# Pairing a minibinder with a strand of a UPF0102 protein

An exposed β-strand poses a chemical problem: its backbone offers hydrogen bonds, but a partner must also suit the mixture of oily, polar and charged side chains around it. Here that strand belongs to UPF0102 protein H0V00_01605, from the Terrabacteria group, and the partner is a 74-residue minibinder.

Target sequence: MTRTARQGLGAAGERLARRHLEEQGFTFLAANWRYAGGELDLVMRDGDVLIFVEVKTRRGERLGAAEESLTPVQAGRLLRAAQLFLAARPEFADTFWRIDLMAITLGPSGAVSRLTHIPNAVQSP

Starting binder: MARRNRQLMAFPRIIVTPDAQGNVEVEFRLPPNTLPRDRRYFMEFLRGIISSPNRPESYRREARRFLEELEAEE

Backbone model:
């Protein structure tokens, strides 16, 4: 790995996630959005719905349940970050939205060996 | 204030496994603990995939297969 492995792996996974979603007809709005302590990996649009996408990427042979889920702390931070994004962009005031998780496993060549997309991974109470 | 998408509160998981030639196998699975009353949301999601010309045929084919499976259980 050519720089910090975690930084390179995360960036690769986000690019692959974006490309995958664009192939499904989603449109790109933002990547690596940071504001007021909130962080969002990808912001996409599927028709009239905003999709905030958390991307988890690893090298390896198998995804564990941890990579295909969010802890309550992770979910809360994502919910706050999504709401910060929406508050900063009044053009989305009446737009539906959700938060998705995308878990990507890369094989030895760096190609995707498995992608799990979990729409609406953060449930509102 | 933007709104949560209430009609899509329950979605299947989508598992994509590419092969060495770039073909993909797609699988839809219900999340664990899916309630029977929530099956209508999964079926609505699958119908949306089937009717979308922007979705790859691998997605539409698996969505048709899974929708038929869910309908047969009712």
């Amino acid at each position: 790995m050519t720089r910090t492995a975690r930084q390179g792996l995360g960036a690769a996974g986000e690019r692959l996630a974006r490309r995958h979603l664009e192939e499904q007809g989603f449109t790109f709005l933002a990547a690596n959005w940071r504001y007021a302590g909130g962080e969002l990996d990808l912001v996409m649009r599927d028709g009239d719905v905003l999709i905030f996408v958390e991307v988890k990427t690893r090298r390896g042979e198998r995804l564990g349940a941890a990579e295909e889920s969010l802890t309550p702390v992770q979910a809360g931070r994502l919910l706050r970050a999504a709401q910060l994004f929406l508050a900063a962009r009044p053009e989305f005031a009446d737009t539906f939205w959700r938060i998705d998780l995308m878990a990507i496993t890369l094989g030895p060549s760096g190609a995707v060996s498995r992608l799990t997309h979990i729409p609406n991974a953060v449930q509102s109470p | 204030m933007a709104r949560r998408n209430r009609q899509l509160m329950a979605f299947p998981r989508i598992i994509v496994t590419p092969d060495a030639q770039g073909n993909v196998e797609v699988e839809f699975r219900l999340p664990p603990n899916t309630l029977p009353r929530d099956r209508r949301y999964f079926m609505e999601f699958l119908r949306g995939i089937i009717s979308s010309p922007n979705r790859p045929e691998s997605y539409r084919r698996e969505a048709r297969r899974f929708l038929e499976e869910l309908e047969a259980e009712e």

All structures and outcomes here are computed, not measured. Each mutant is built on the current lead, the best design so far, and compared with it.

## The first strand and the residues before it

If F11H is tested, it should come out behind the starting design. The binder's loop residue F11 rests against target R98, P119 and N120, whereas histidine keeps only P119. The smaller, more polar ring probably covers this patch less well.

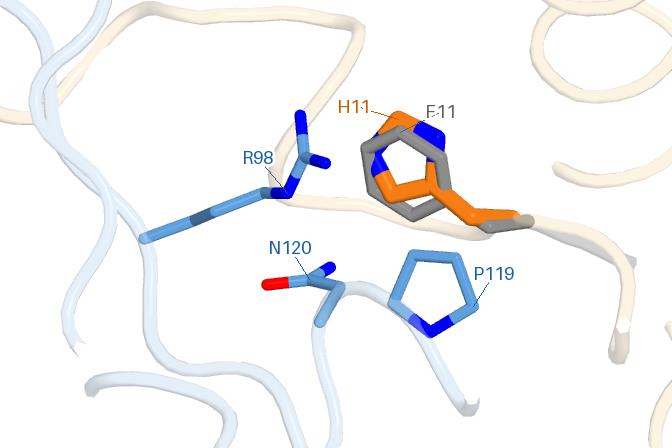
F11H near target R98, P119 and N120, with the old side chain gray, the new one orange and target residues blue. Throughout, dashed lines are the polar contacts of just the one model drawn; the description keeps to bonds found in a majority of the models.

The predicted effect of I14V/P56I is strongly detrimental. In the binder's first strand, valine keeps I14's backbone hydrogen bond to target H117 but loses the packing against it. The loop replacement gives up P56's contact with target Q24. Either loss could matter.

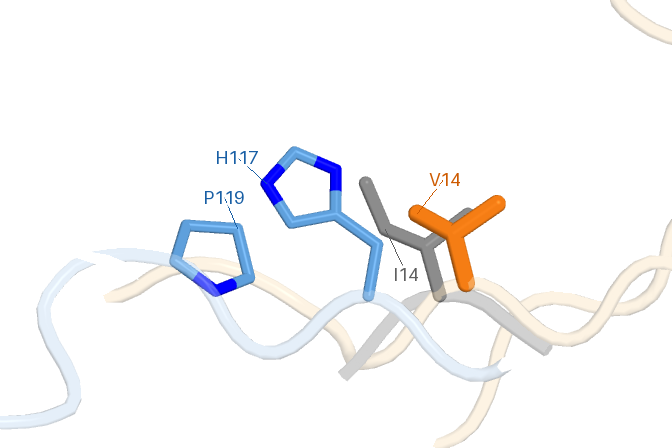
I14V beside target H117 and P119.

After R13L, the binder is expected to hold the target more loosely. Both side chains at this strand position lie against target I118, so the contacts do not explain the decline.

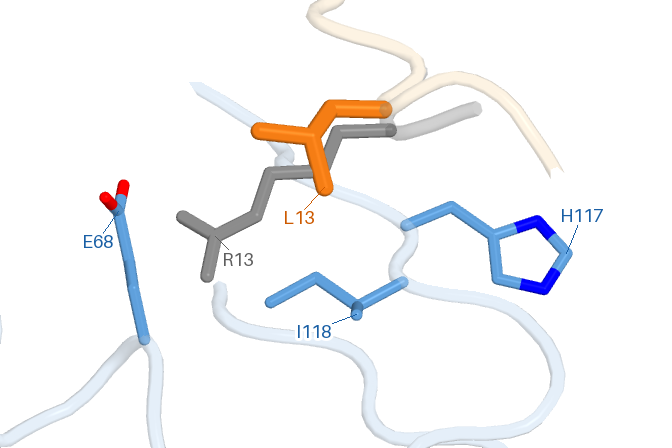
R13L with target E68, H117 and I118.

In the F11I/T17G mutant, predicted binding is far weaker, and no reliable bound arrangement emerges. Isoleucine removes the ring that covers target R98, P119 and N120. Glycine, replacing a threonine that only grazes target S113, may loosen the binder's strand.

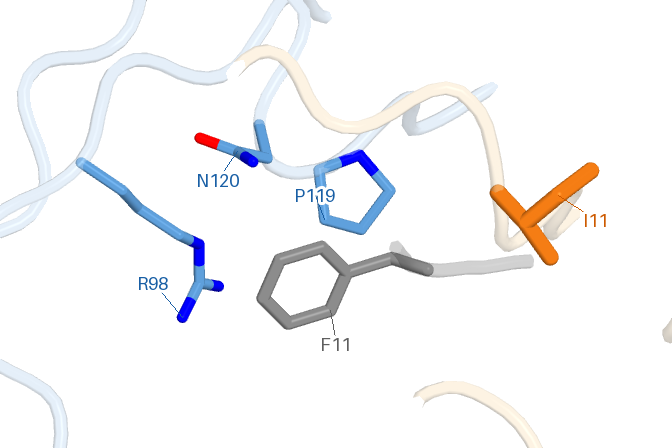
F11I laid onto the earlier design's pose, near target R98, P119 and N120.

## The N-terminal segment

With R3L/Q7N, the modelled association seems to improve. Binder R3 only brushes target W97, while leucine settles against Q83, L86 and W97, a largely nonpolar patch. In the first helix, Q7 has no lasting contact, but N7 hydrogen-bonds to target N120 and S124 and lies against Q123. Binder N5 and R6 also engage target W97. The replacements share the credit, and both enter the current lead.

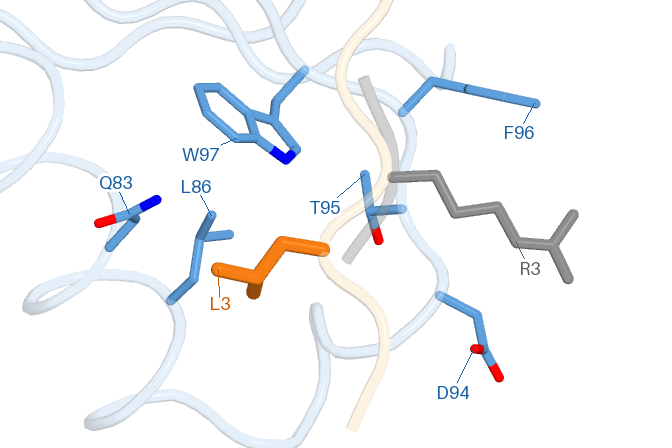
R3L among target Q83, L86, F96 and W97.

## Along the paired strand

If tested, V16I should come out level with the current lead. Either residue packs against target H20 and L115 and makes a backbone hydrogen bond with L115. Both are β-branched and suit a strand, and the extra carbon seems to add little.

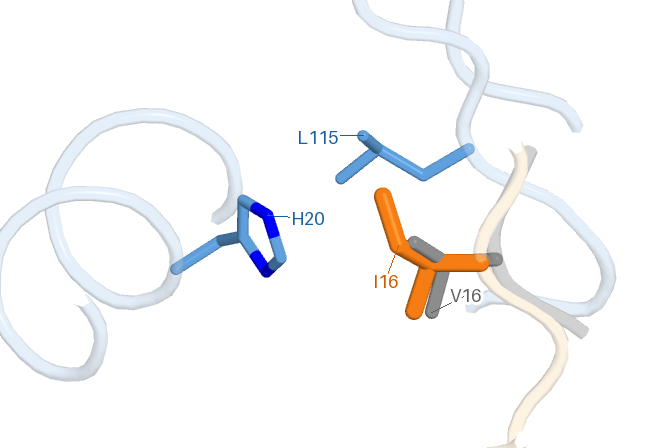
V16I beside target H20 and L115.

The computed effect of R13T is roughly neutral. Threonine gives up arginine's packing on target I118 and merely skims T116, H117 and I118. Since leucine keeps that packing yet fares worse, covering I118 does not seem to decide matters at this position.

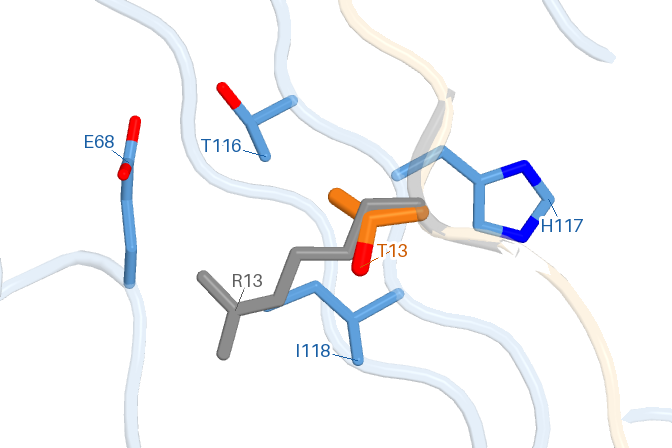
R13T with target E68, T116, H117 and I118.

After I14H/I15L, the predicted hold is far looser, with no dependable pose. In the current lead, I14 pairs with target H117 and I15 lies along target R114. Removing β-branching from both may unsettle the strand, although their effects cannot be separated.

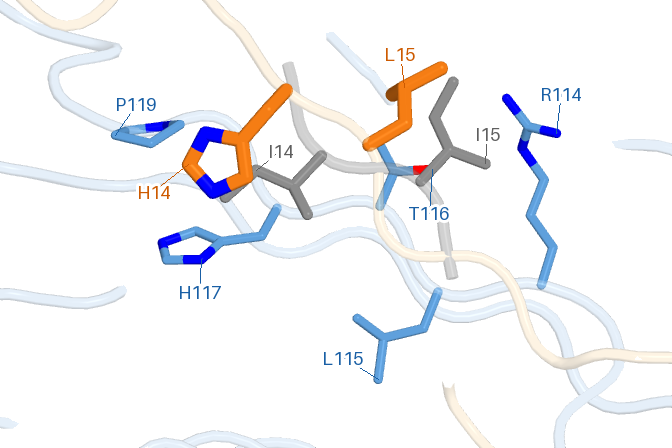
I14H/I15L opposite target R114, L115, T116, H117 and P119.

In the F11K mutant, the bond with the target is predicted to be stronger. Lysine leaves phenylalanine's patch on target R98, P119 and N120 to lie against I118, and the binder shifts. Binder L8 gains target S69 and L70, and R13 gains T116, while N5 and R6 lose packing around target W97. The benefit may come from this repositioning, which a flexible side chain could permit. F11K joins the current lead.

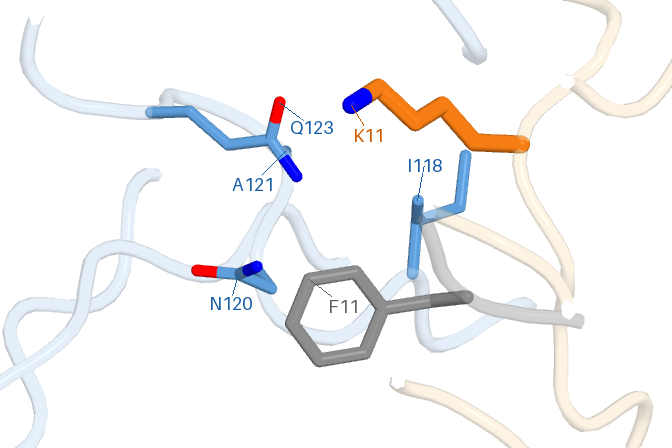
F11K near target I118, N120, A121 and Q123, with the earlier binder laid onto the new pose.

## The loop by target D46 and the strand's approach

With R55K, the modelled association seems to hold steady. Lysine preserves this binder loop's salt bridge to target D46 and its hydrogen bond to the backbone of target Q24. Arginine's additional packing on Q24 and F26 appears dispensable. The current lead keeps arginine.

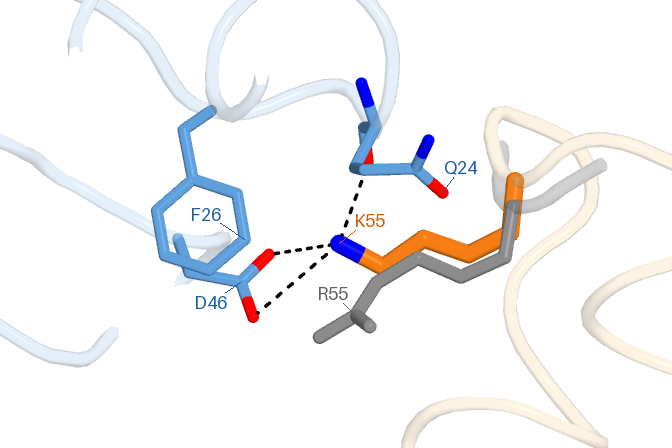
R55K with target Q24, F26 and D46.

If V16I/R55L is tested, it should fall behind the current lead. I16 repeats valine's contacts with target H20 and L115. L55 touches target Q24 but can form neither the salt bridge nor the hydrogen bond, and binder P56 loses Q24. Because V16I alone is neutral in an earlier lead, R55L is the likelier cause.

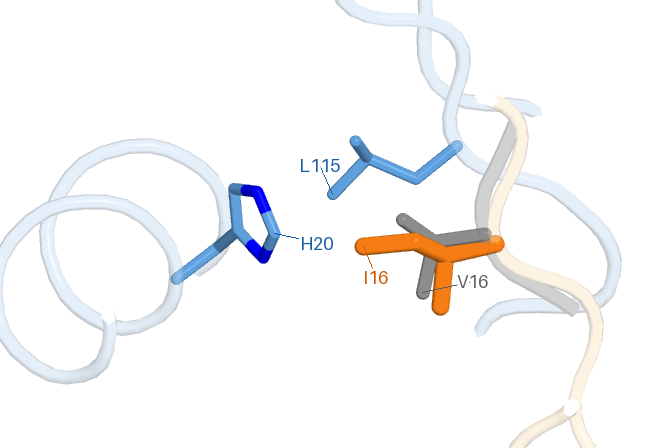
V16I against target H20 and L115.

The predicted effect of P12D/R55Y is severely detrimental, leaving no trustworthy pose. P12 only grazes target H117, I118 and P119, but its rigid ring may shape the binder loop entering the strand. Tyrosine also removes the charge facing target D46. Either change could be responsible.

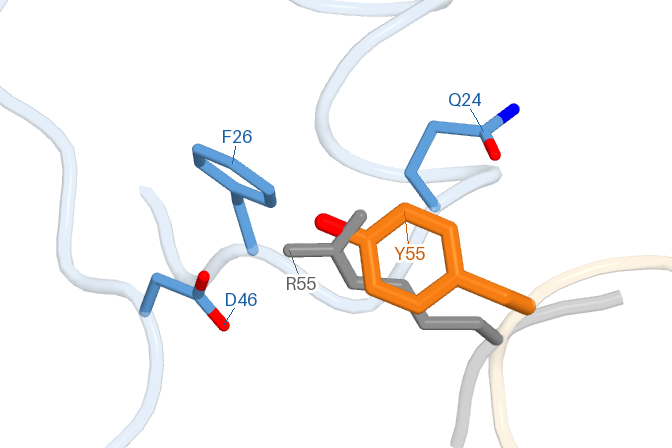
R55Y near target Q24, F26 and D46.

After R4Y/P12M, the binder is expected to grip more loosely. R4, in the first helix, just reaches target P72, while tyrosine finds no stable partner. M12 makes the same faint contacts as proline. Binder L8 loses target L70 and binder F42 loses target P119, suggesting an indirect disturbance.

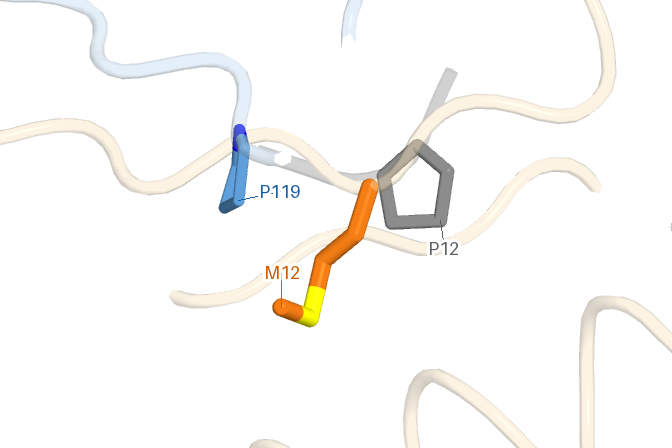
P12M beside target P119.

In the R13Y/R55F mutant, computed binding is weaker. In the current lead, R13 forms a salt bridge with target E68, and tyrosine loses it while still packing on T116 and I118. F55 touches target Q24 but forfeits the hydrogen bond and the D46 salt bridge. Aromatic bulk apparently cannot make up for the lost charge pairing.

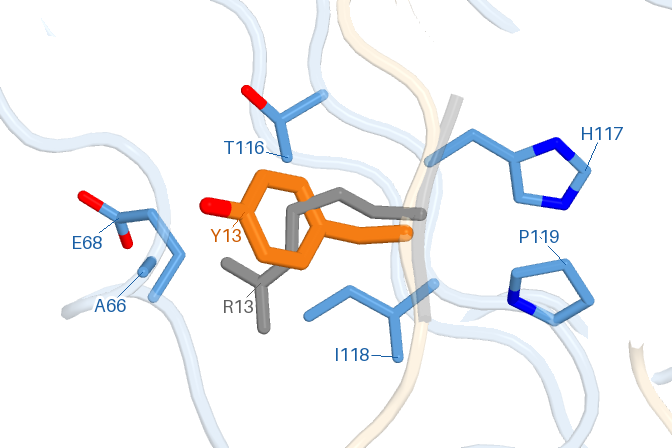
R13Y among target E68, T116, H117, I118 and P119.

## The helices and the far end of the strand

With Y41F/R55K, the predicted association seems to improve. In the binder's second helix, Y41 packs on target N120, whereas phenylalanine also reaches R98 and P119, the patch that F11 once covered. K55 retains the bonds to target Q24 and D46. Since R55K alone is neutral in this same lead, the gain probably comes from dropping the hydroxyl, which may let the ring sit closer. Both replacements are carried forward.

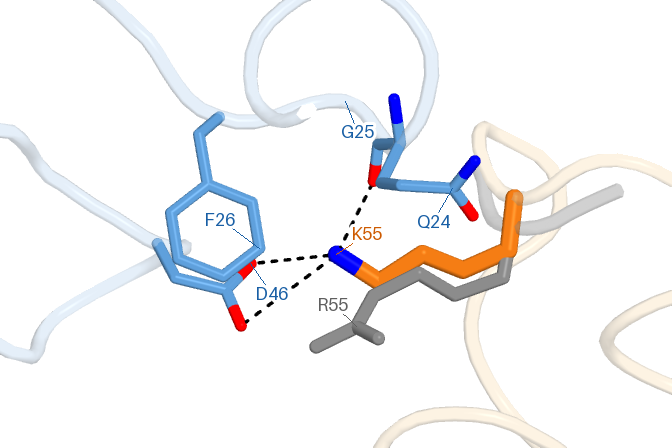
R55K beside target Q24, G25, F26 and D46.

If tested, L8M/P18G should come out about even with the current lead. In the first helix, methionine keeps target S69, L70 and A121 and trades E68 for I118. At the strand's end, glycine loses proline's contact with target V112, while binder T17 gains target R114. These changes may offset each other, and neither replacement is kept.

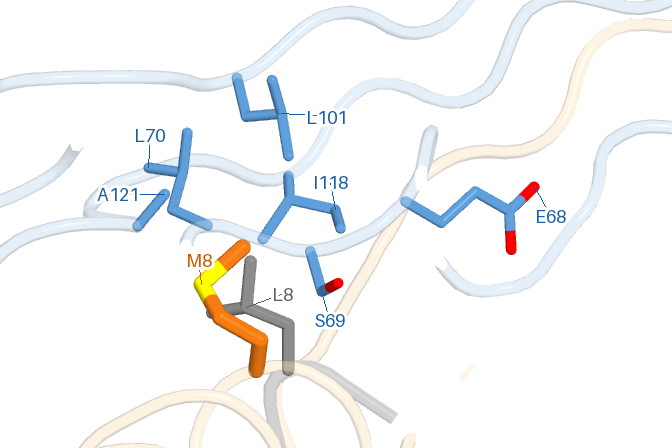
L8M among target E68, S69, L70, L101, I118 and A121.

## What this target asks of a binder

The best design carries R3L/Q7N/F11K/Y41F/R55K. It is predicted to bind far better than the start, with a confidently modelled interface.

Final binder: MALRNRNLMAKPRIIVTPDAQGNVEVEFRLPPNTLPRDRRFFMEFLRGIISSPNKPESYRREARRFLEELEAEE

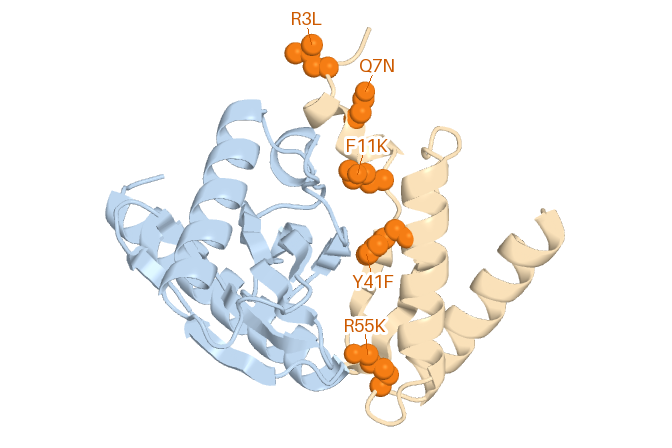
The final complex, with the target pale blue, the binder pale orange and side chains that differ from the start as orange spheres.

The predictions favor a β-branched core at binder positions 14 to 16, with backbone bonds to target H117 and L115. Isoleucine looks safest at 14 and 15, while 16 accepts valine or isoleucine. Binder F41, F42 and F45 supply nonpolar rings around target P119, and L8 covers the target stretch from E68 to L70.

At the edges, the models favor lysine at binder position 11, against target I118 and hydrogen-bonded to Q123, and either lysine or arginine at 55, facing target D46. Binder R13 pairs with target E68, though threonine is tolerated in an earlier lead. L3 and N7 help as a pair when introduced, but neither is among the final model's main contacts.

The predictions argue against nonpolar or aromatic residues at binder positions 13 and 55, and against histidine at 11. They also suggest preserving P12, T17 and P56. Much of this caution rests on double mutants, so the cost of each single replacement remains uncertain.